# Fitting a helical minibinder to a ribonuclease H-like domain

The surface our binder covers is a stretch of β-strands, bordered by loops and a little helix, with a mixture of aromatic, aliphatic and acidic side chains. It belongs to a ribonuclease H-like domain-containing protein from Alphaproteobacteria.

Here is the target: MPAPQPGDLFYDIEGDPHYEGGLEYLHGVWFDGQFKAFWAHDHGAEARALADLLEFFRQRLAACPEARIYHYAPYEITALRRLTAQYGIGEAFLDRLLRCLSSEHLAQIAA

And here is the starting minibinder, 68 residues long: MDEEFEEETKKARQVIKELYKEEVEENGLDGESRLRLEFFLFSIFMSIVRLIDEYLVKKERAKRKKKQ

Folding the sequences together gives this model.
Amino acid sequence: MPAPQPGDLFYDIEGDPHYEGGLEYLHGVWFDGQFKAFWAHDHGAEARALADLLEFFRQRLAACPEARIYHYAPYEITALRRLTAQYGIGEAFLDRLLRCLSSEHLAQIAA
Amino acid sequence: MDEEFEEETKKARQVIKELYKEEVEENGLDGESRLRLEFFLFSIFMSIVRLIDEYLVKKERAKRKKKQ
Repeated sequence: MPAPQPGDLFYDIEGDPHYEGGLEYLHGVWFDGQFKAFWAHDHGAEARALADLLEFFRQRLAACPEARIYHYAPYEITALRRLTAQYGIGEAFLDRLLRCLSSEHLAQIAA
Repeated sequence: MDEEFEEETKKARQVIKELYKEEVEENGLDGESRLRLEFFLFSIFMSIVRLIDEYLVKKERAKRKKKQ
């Protein structure tokens, strides 16, 4: 486990597979003792929540280039890839985070 | 709805922040143990936020049925 850095983020996502077509209804981000939620109670809101979440990540990483985004499991990344492809939002940014910018911006914490 | 949601989550956030401060600042928890604690507290907060949202949605639906 890497040492904590200023601006580190913790990310989690909650989904409802029983909602029609599946729905990722909550993106939660924890940072500096604060919590920010991006809610989606329908599919229209799902696209907006995704866009807002990725812009928040972009802003935080721009302000704190050494920051990491911690997540619990592969599911969060799989969900982000699915959503970005589905809505055509932020695919290039997410791809850079996962491939080109360094794994140091995304980290997994074992249970 | 948004106002009530924010008020209830503010209470939960404050409790979580106090637990974090106690273990990290007062007891000197650091390294992997700090990260695990922080993620554990975040997971609890996510659950609380989800439950508050579900409660408020149910309450709003009950109000609509009463007005019919």

Every structure and every effect on binding described here is a computed prediction, not a measurement. Each step makes replacements in the current lead, the best binder so far.

## The binder's helices and the target's strands

The starting design has no reliable modelled placement on the target, so we cannot say what its residues touch. How should we classify R34L with E38D, both in helix 2? As neutral for predicted affinity. Binder D38 rests against target F10 and W30, hydrogen-bonding to the latter, while L34 finds no lasting partner. These contacts bring no clear advantage, and we keep the starting design.

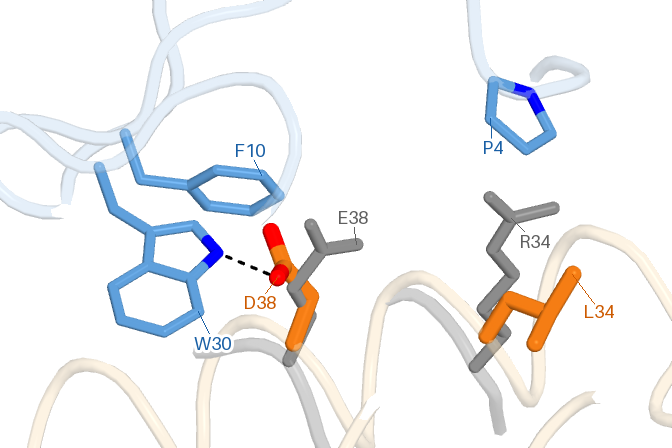
E38D and R34L near target P4, F10 and W30, with old side chains gray, new ones orange and target residues blue. Each close-up shows one of several predicted models, with close polar atoms joined by dashes; the text goes by what most predictions agree on, which may be fewer bonds.

Is predicted binding worse or better with E32N and R36Y, which remove two charges from helix 2? Neither; it is about the same. The placement remains uncertain, leaving no contacts to interpret.

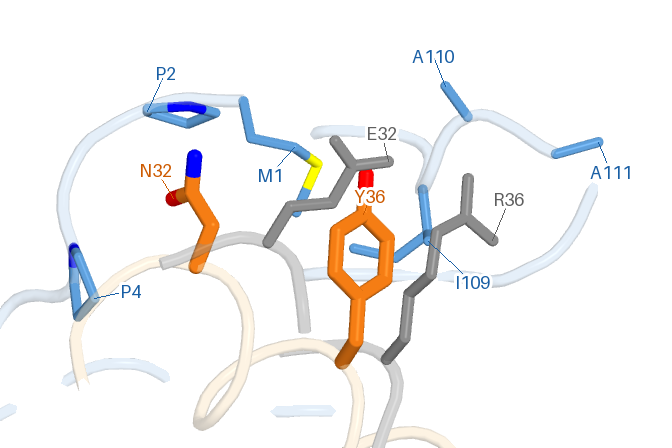
R36Y and E32N beside target M1, P2, P4 and I109.

How is modelled binding affected by F42Y and V49Q in helix 2? Negatively. Both make a hydrophobic side chain more polar, which may be the cost, though no dependable structure confirms it.

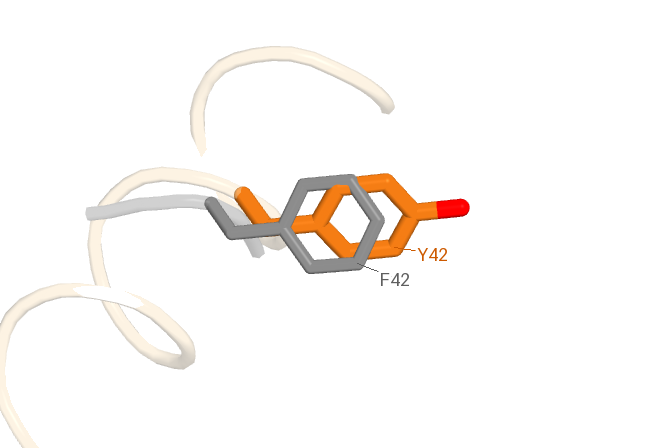
F42Y, with the old binder overlaid on the new pose and no target residue near enough to draw.

Would K17F in helix 1, with F42I in helix 2, count as affinity-maturing? No, predicted affinity stays roughly flat. Position 42 remains hydrophobic, but with neither design reliably placed, we cannot conclude that isoleucine fits like phenylalanine.

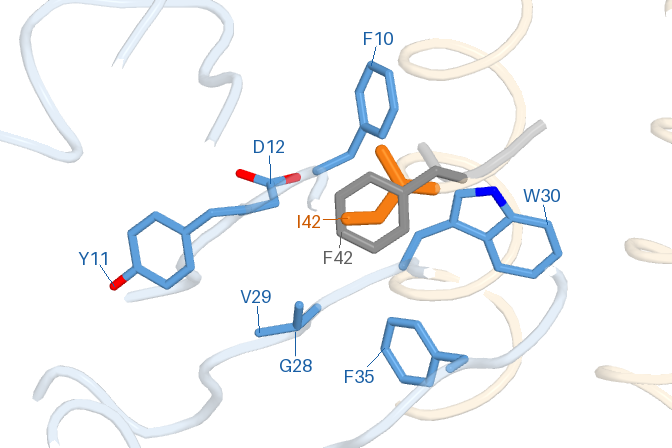
F42I among target F10, Y11, W30 and F35.

What's the verdict on R36I and E38R in helix 2? Unfavourable, with weaker predicted binding. One replacement removes a charge and the other reverses one, and there are no trustworthy contacts to tell us which matters.

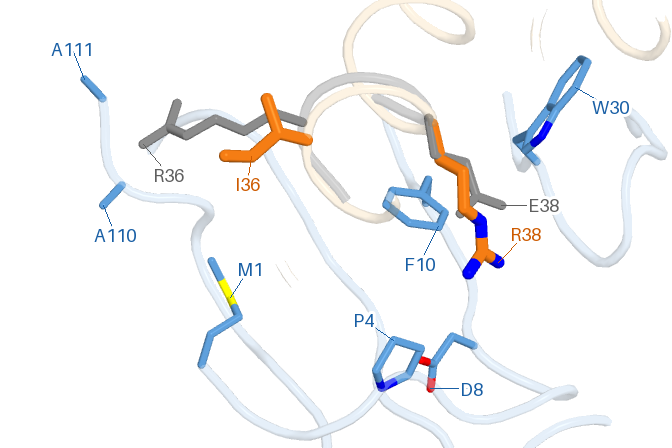
E38R and R36I near target P4, D8, F10 and W30.

Pair E38R with F45N, also in helix 2: is the computed effect enhancing, neutral or detrimental? Detrimental, with the placement still unresolved. Arginine at 38 is common to both setbacks, although trading an aromatic ring for a small amide could hurt by itself.

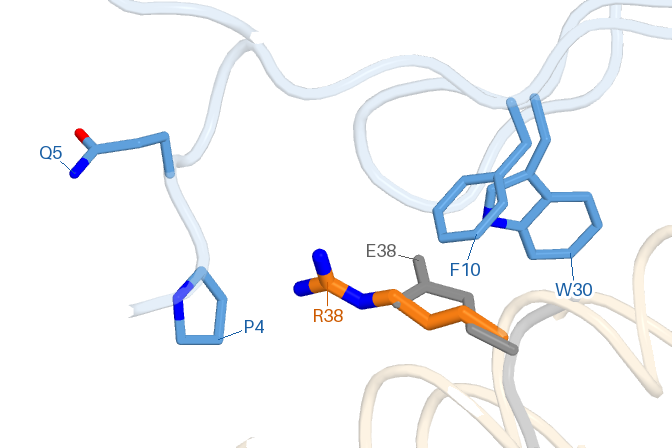
E38R beside target P4, Q5, F10 and W30.

Do two tyrosines in helix 2, L35Y and F42Y, make predicted binding better or worse? Worse. Suspicion falls again on the added hydroxyl at 42, but it has company, and no reliable pose explains the result.

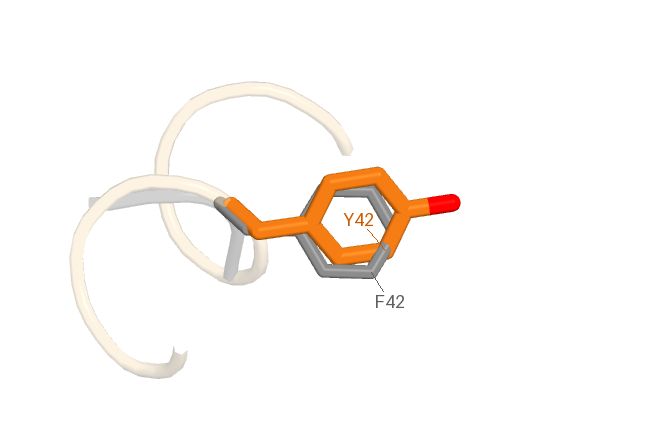
F42Y, with the old binder superimposed on the new pose and no target residue within drawing range.

How does R13Q, alone in helix 1, affect modelled binding? It doesn't, really. Binder Q13 lies against target F35, yet exchanging the charge for an amide offers no evident benefit.

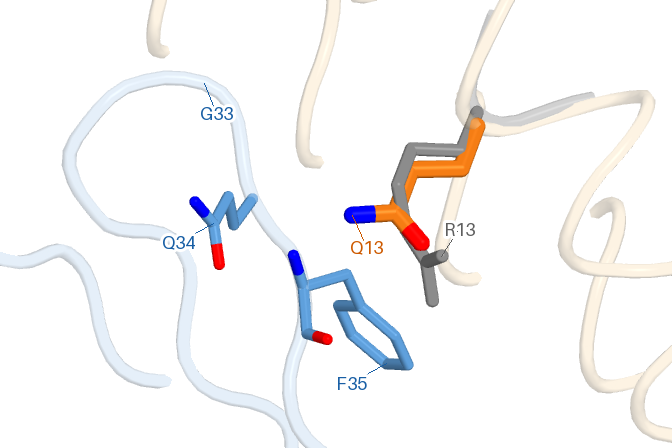
R13Q next to target G33, Q34 and F35.

Does I16V in helix 1, together with F42E, mature affinity? No, the pair erodes predicted affinity. A carboxylate is plausibly a poor substitute for a hydrophobic ring, though we have no firm contacts to check. The starting design is still the current lead.

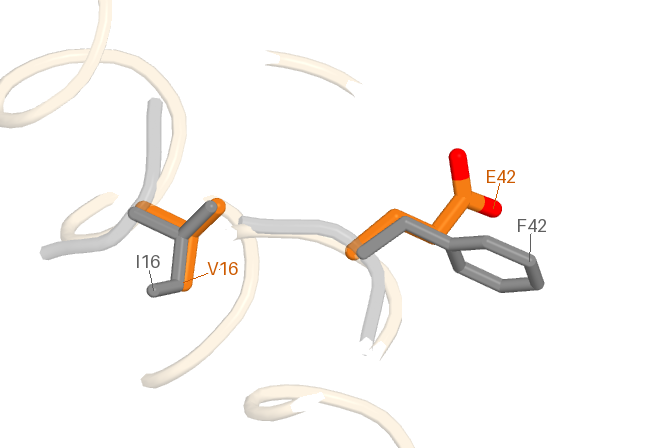
F42E and I16V, with the old binder overlaid on the new pose and no target residue close enough to show.

## Around target E14, F35 and W39

What do we make of F5Y in helix 1 and R50K in helix 2, where the old residues have no known partners? Favourable: predicted binding improves, and this becomes the current lead. Binder Y5 leans on target W39, and K50 forms a salt bridge with target E14. Aromatic packing and charge pairing may together settle the helices in place, but we cannot divide the credit.

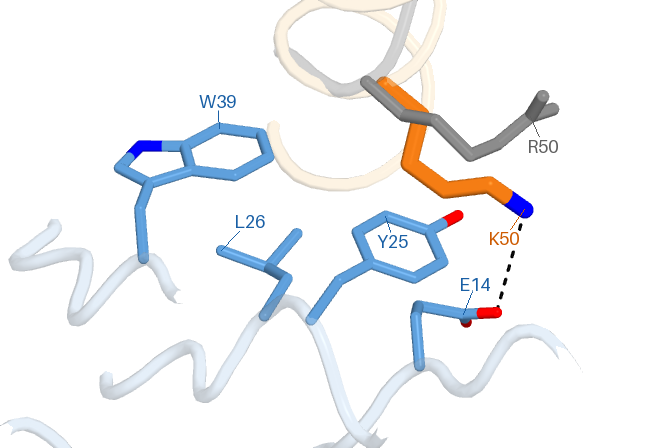
R50K with target E14, Y25, L26 and W39.

Binder F45 sits against target F35. Which class does F45L fall into? Enhancing, by prediction, so it joins the current lead. L45 still meets target F35, while binder R13 loses a hydrogen bond to that residue's backbone, and binder F39 and F42 each lose an interaction with target Y72. The smaller leucine may fit more comfortably, but the contacts alone do not explain the gain.

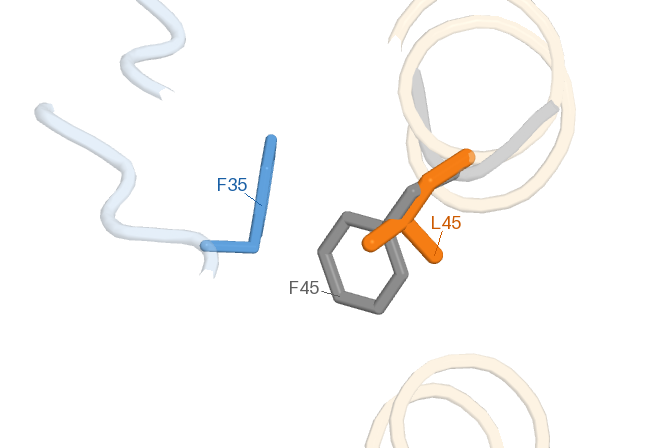
F45L beside target F35.

## The central strands and neighbouring loops

Binder F39 touches target F10, Y72 and I109, while binder F42 lies across target F10, Y11, D12, G28, V29, W30 and F35. Is predicted binding worse or better with F39Y and F42Y? Far worse, and the binder no longer has a reliable placement. A buried hydroxyl needs room and a hydrogen-bond partner, and these sites may lack them. That fits every appearance of F42Y, although F39Y could share the blame.

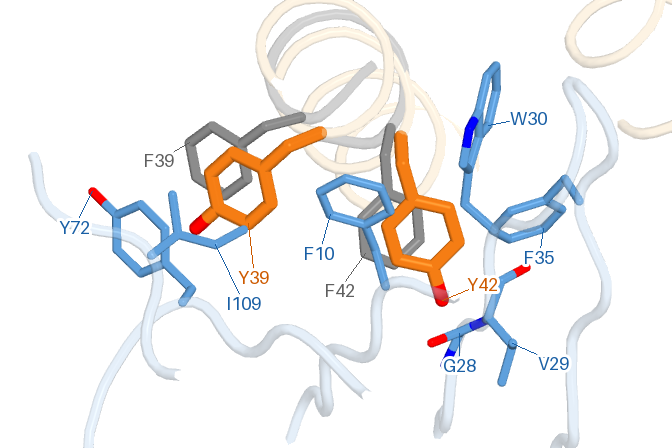
F42Y and F39Y overlaid on the earlier design's pose, near target F10, W30, F35, Y72 and I109.

Binder L35 touches target Y70, and V49 touches target F35 and W39. How does modelled binding respond to L35R and V49L? Very positively, and both are carried forward. Binder R35 lies along target M1 and P4, hydrogen-bonding to the P2 backbone and to Y70. L49 keeps valine's partners and also reaches target L26. Among other shifts, binder T9 gains a hydrogen bond to target W39 and binder D53 loses one to target H41. Longer reach at both sites probably helps, though neither replacement is tested alone.

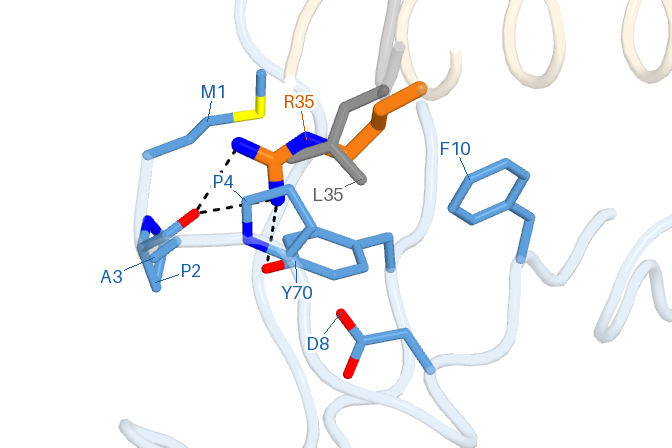
L35R among target M1, P2, P4 and Y70.

Binder F39 now contacts target M1, F10 and I109, with a backbone hydrogen bond to Y72, and D53 in helix 2 rests on target Y25 and W39. Would F39L with D53Y be affinity-maturing? No, computed affinity stays about level, and the current lead stands. L39 keeps only target F10 and I109, while Y53 adds packing and a hydrogen bond with target D16. The gains may simply offset the losses.

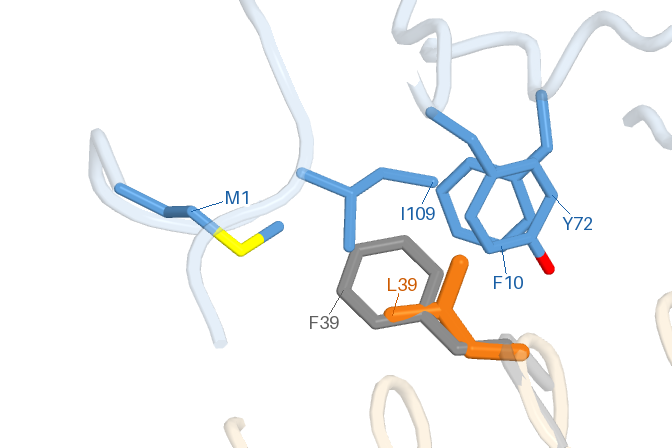
F39L with target M1, F10, Y72 and I109.

In helix 2, M46 touches target D12, L26, G28 and F35, and L49 touches target L26, F35 and W39. What's the verdict on M46L and L49I? Strongly unfavourable, with much weaker predicted binding. L46 no longer reaches target G28, and I49 loses target L26. Both side chains remain hydrophobic, so shape is the likely problem: branching closer to the backbone shortens their reach into the strands.

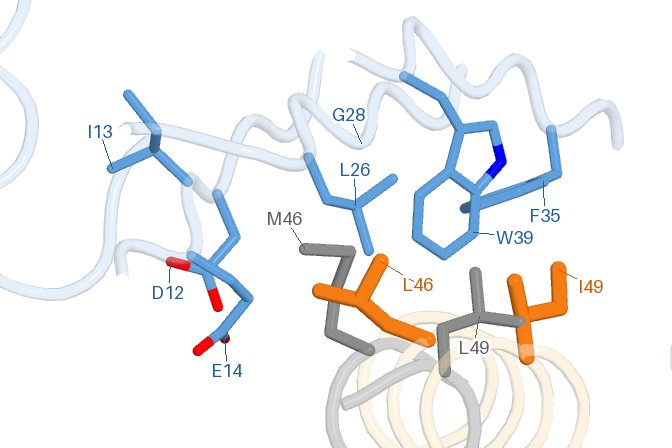
M46L and L49I against target D12, L26, G28, F35 and W39.

## The rim of the interface

Binder A12, in helix 1, has no steady partner, while E38 touches target F10 and hydrogen-bonds to W30. Is A12V with E38G enhancing, neutral or detrimental? Neutral in the prediction, so neither is kept. V12 also lacks a partner, and G38 only grazes target W30. The glutamate appears dispensable, although new contacts from binder D2 to target W39 and H41 may compensate.

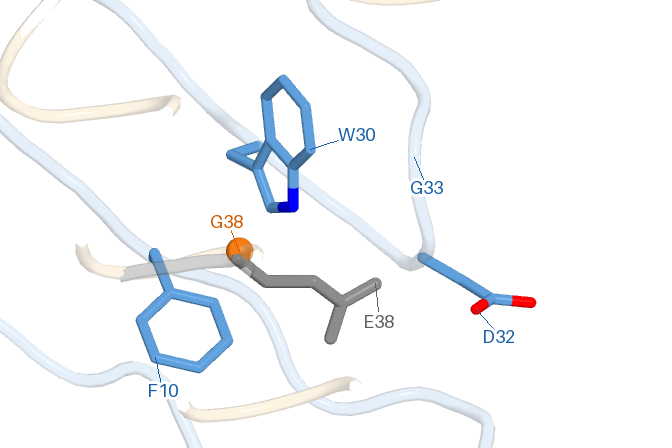
E38G near target F10, W30, D32 and G33.

Binder E6, in helix 1, just brushes target W39, and R35 hydrogen-bonds to target P2 and Y70. Is binding expected to be better or worse with E6K and R35Q? Worse. K6 makes no lasting contact, and Q35 keeps the packing on target M1 and P4 but neither hydrogen bond. Those bonds are the likelier explanation, though the charge reversal at 6 may contribute.

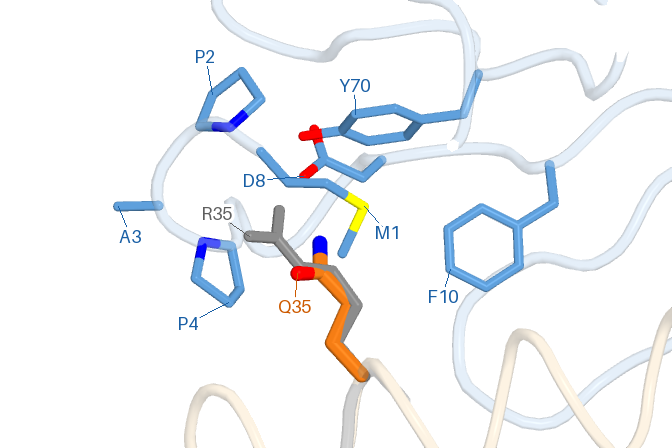
R35Q beside target M1, P2, P4 and Y70.

Binder D2, in helix 1, scarcely reaches target H41, and V57, in helix 2, has no steady contact. How is predicted binding affected by D2L and V57K? Positively, and both enter the current lead. L2 only skims target W39, whereas K57 forms a salt bridge with target D16. That charge pair plausibly explains the gain, but we cannot rule out a part for D2L.

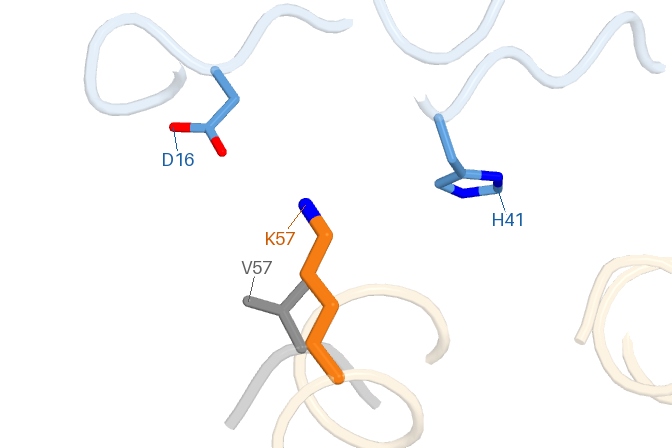
V57K with target D16 and H41.

## The whole interface

The best design carries D2L, F5Y, L35R, F45L, V49L, R50K and V57K. Its predicted binding is far better than the starting design's, and its interface is modelled with confidence.

Here is its sequence: MLEEYEEETKKARQVIKELYKEEVEENGLDGESRRRLEFFLFSILMSILKLIDEYLKKKERAKRKKKQ

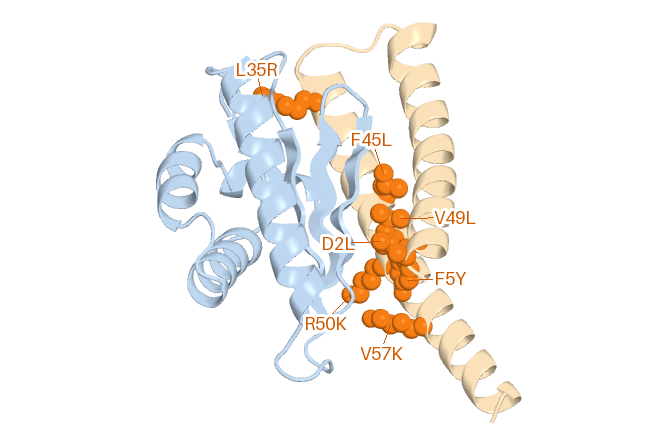
The whole final complex, with the target pale blue, the binder pale orange and the side chains that differ from the start as orange spheres.

So what does this target want? The predictions favour a hydrophobic face along binder helix 2. On that face, phenylalanine at 42 spans the strands, and phenylalanine at 39 reaches target F10, L106 and I109. Leucine at 45, flexible methionine at 46 and leucine at 49 gather around target F35. Helix 1 supports them, with Y5 and T9 at target W39, and I16 and Y20 at target W30.

Around this core, the predictions favour long, positively charged side chains with specific partners: arginine at 35 for the target's P2 backbone and Y70, and lysines at 50 and 57 for target E14 and D16. Positive charge alone seems insufficient, since designs carrying E38R or E6K fare worse.

They argue against hydroxyls or charges at 42, polar residues at 45 and 49, glutamine in place of arginine at 35, and earlier branching at 46 and 49. Most of these lessons are inferred from paired replacements, and the only gain traced to a single one is leucine over phenylalanine at binder position 45.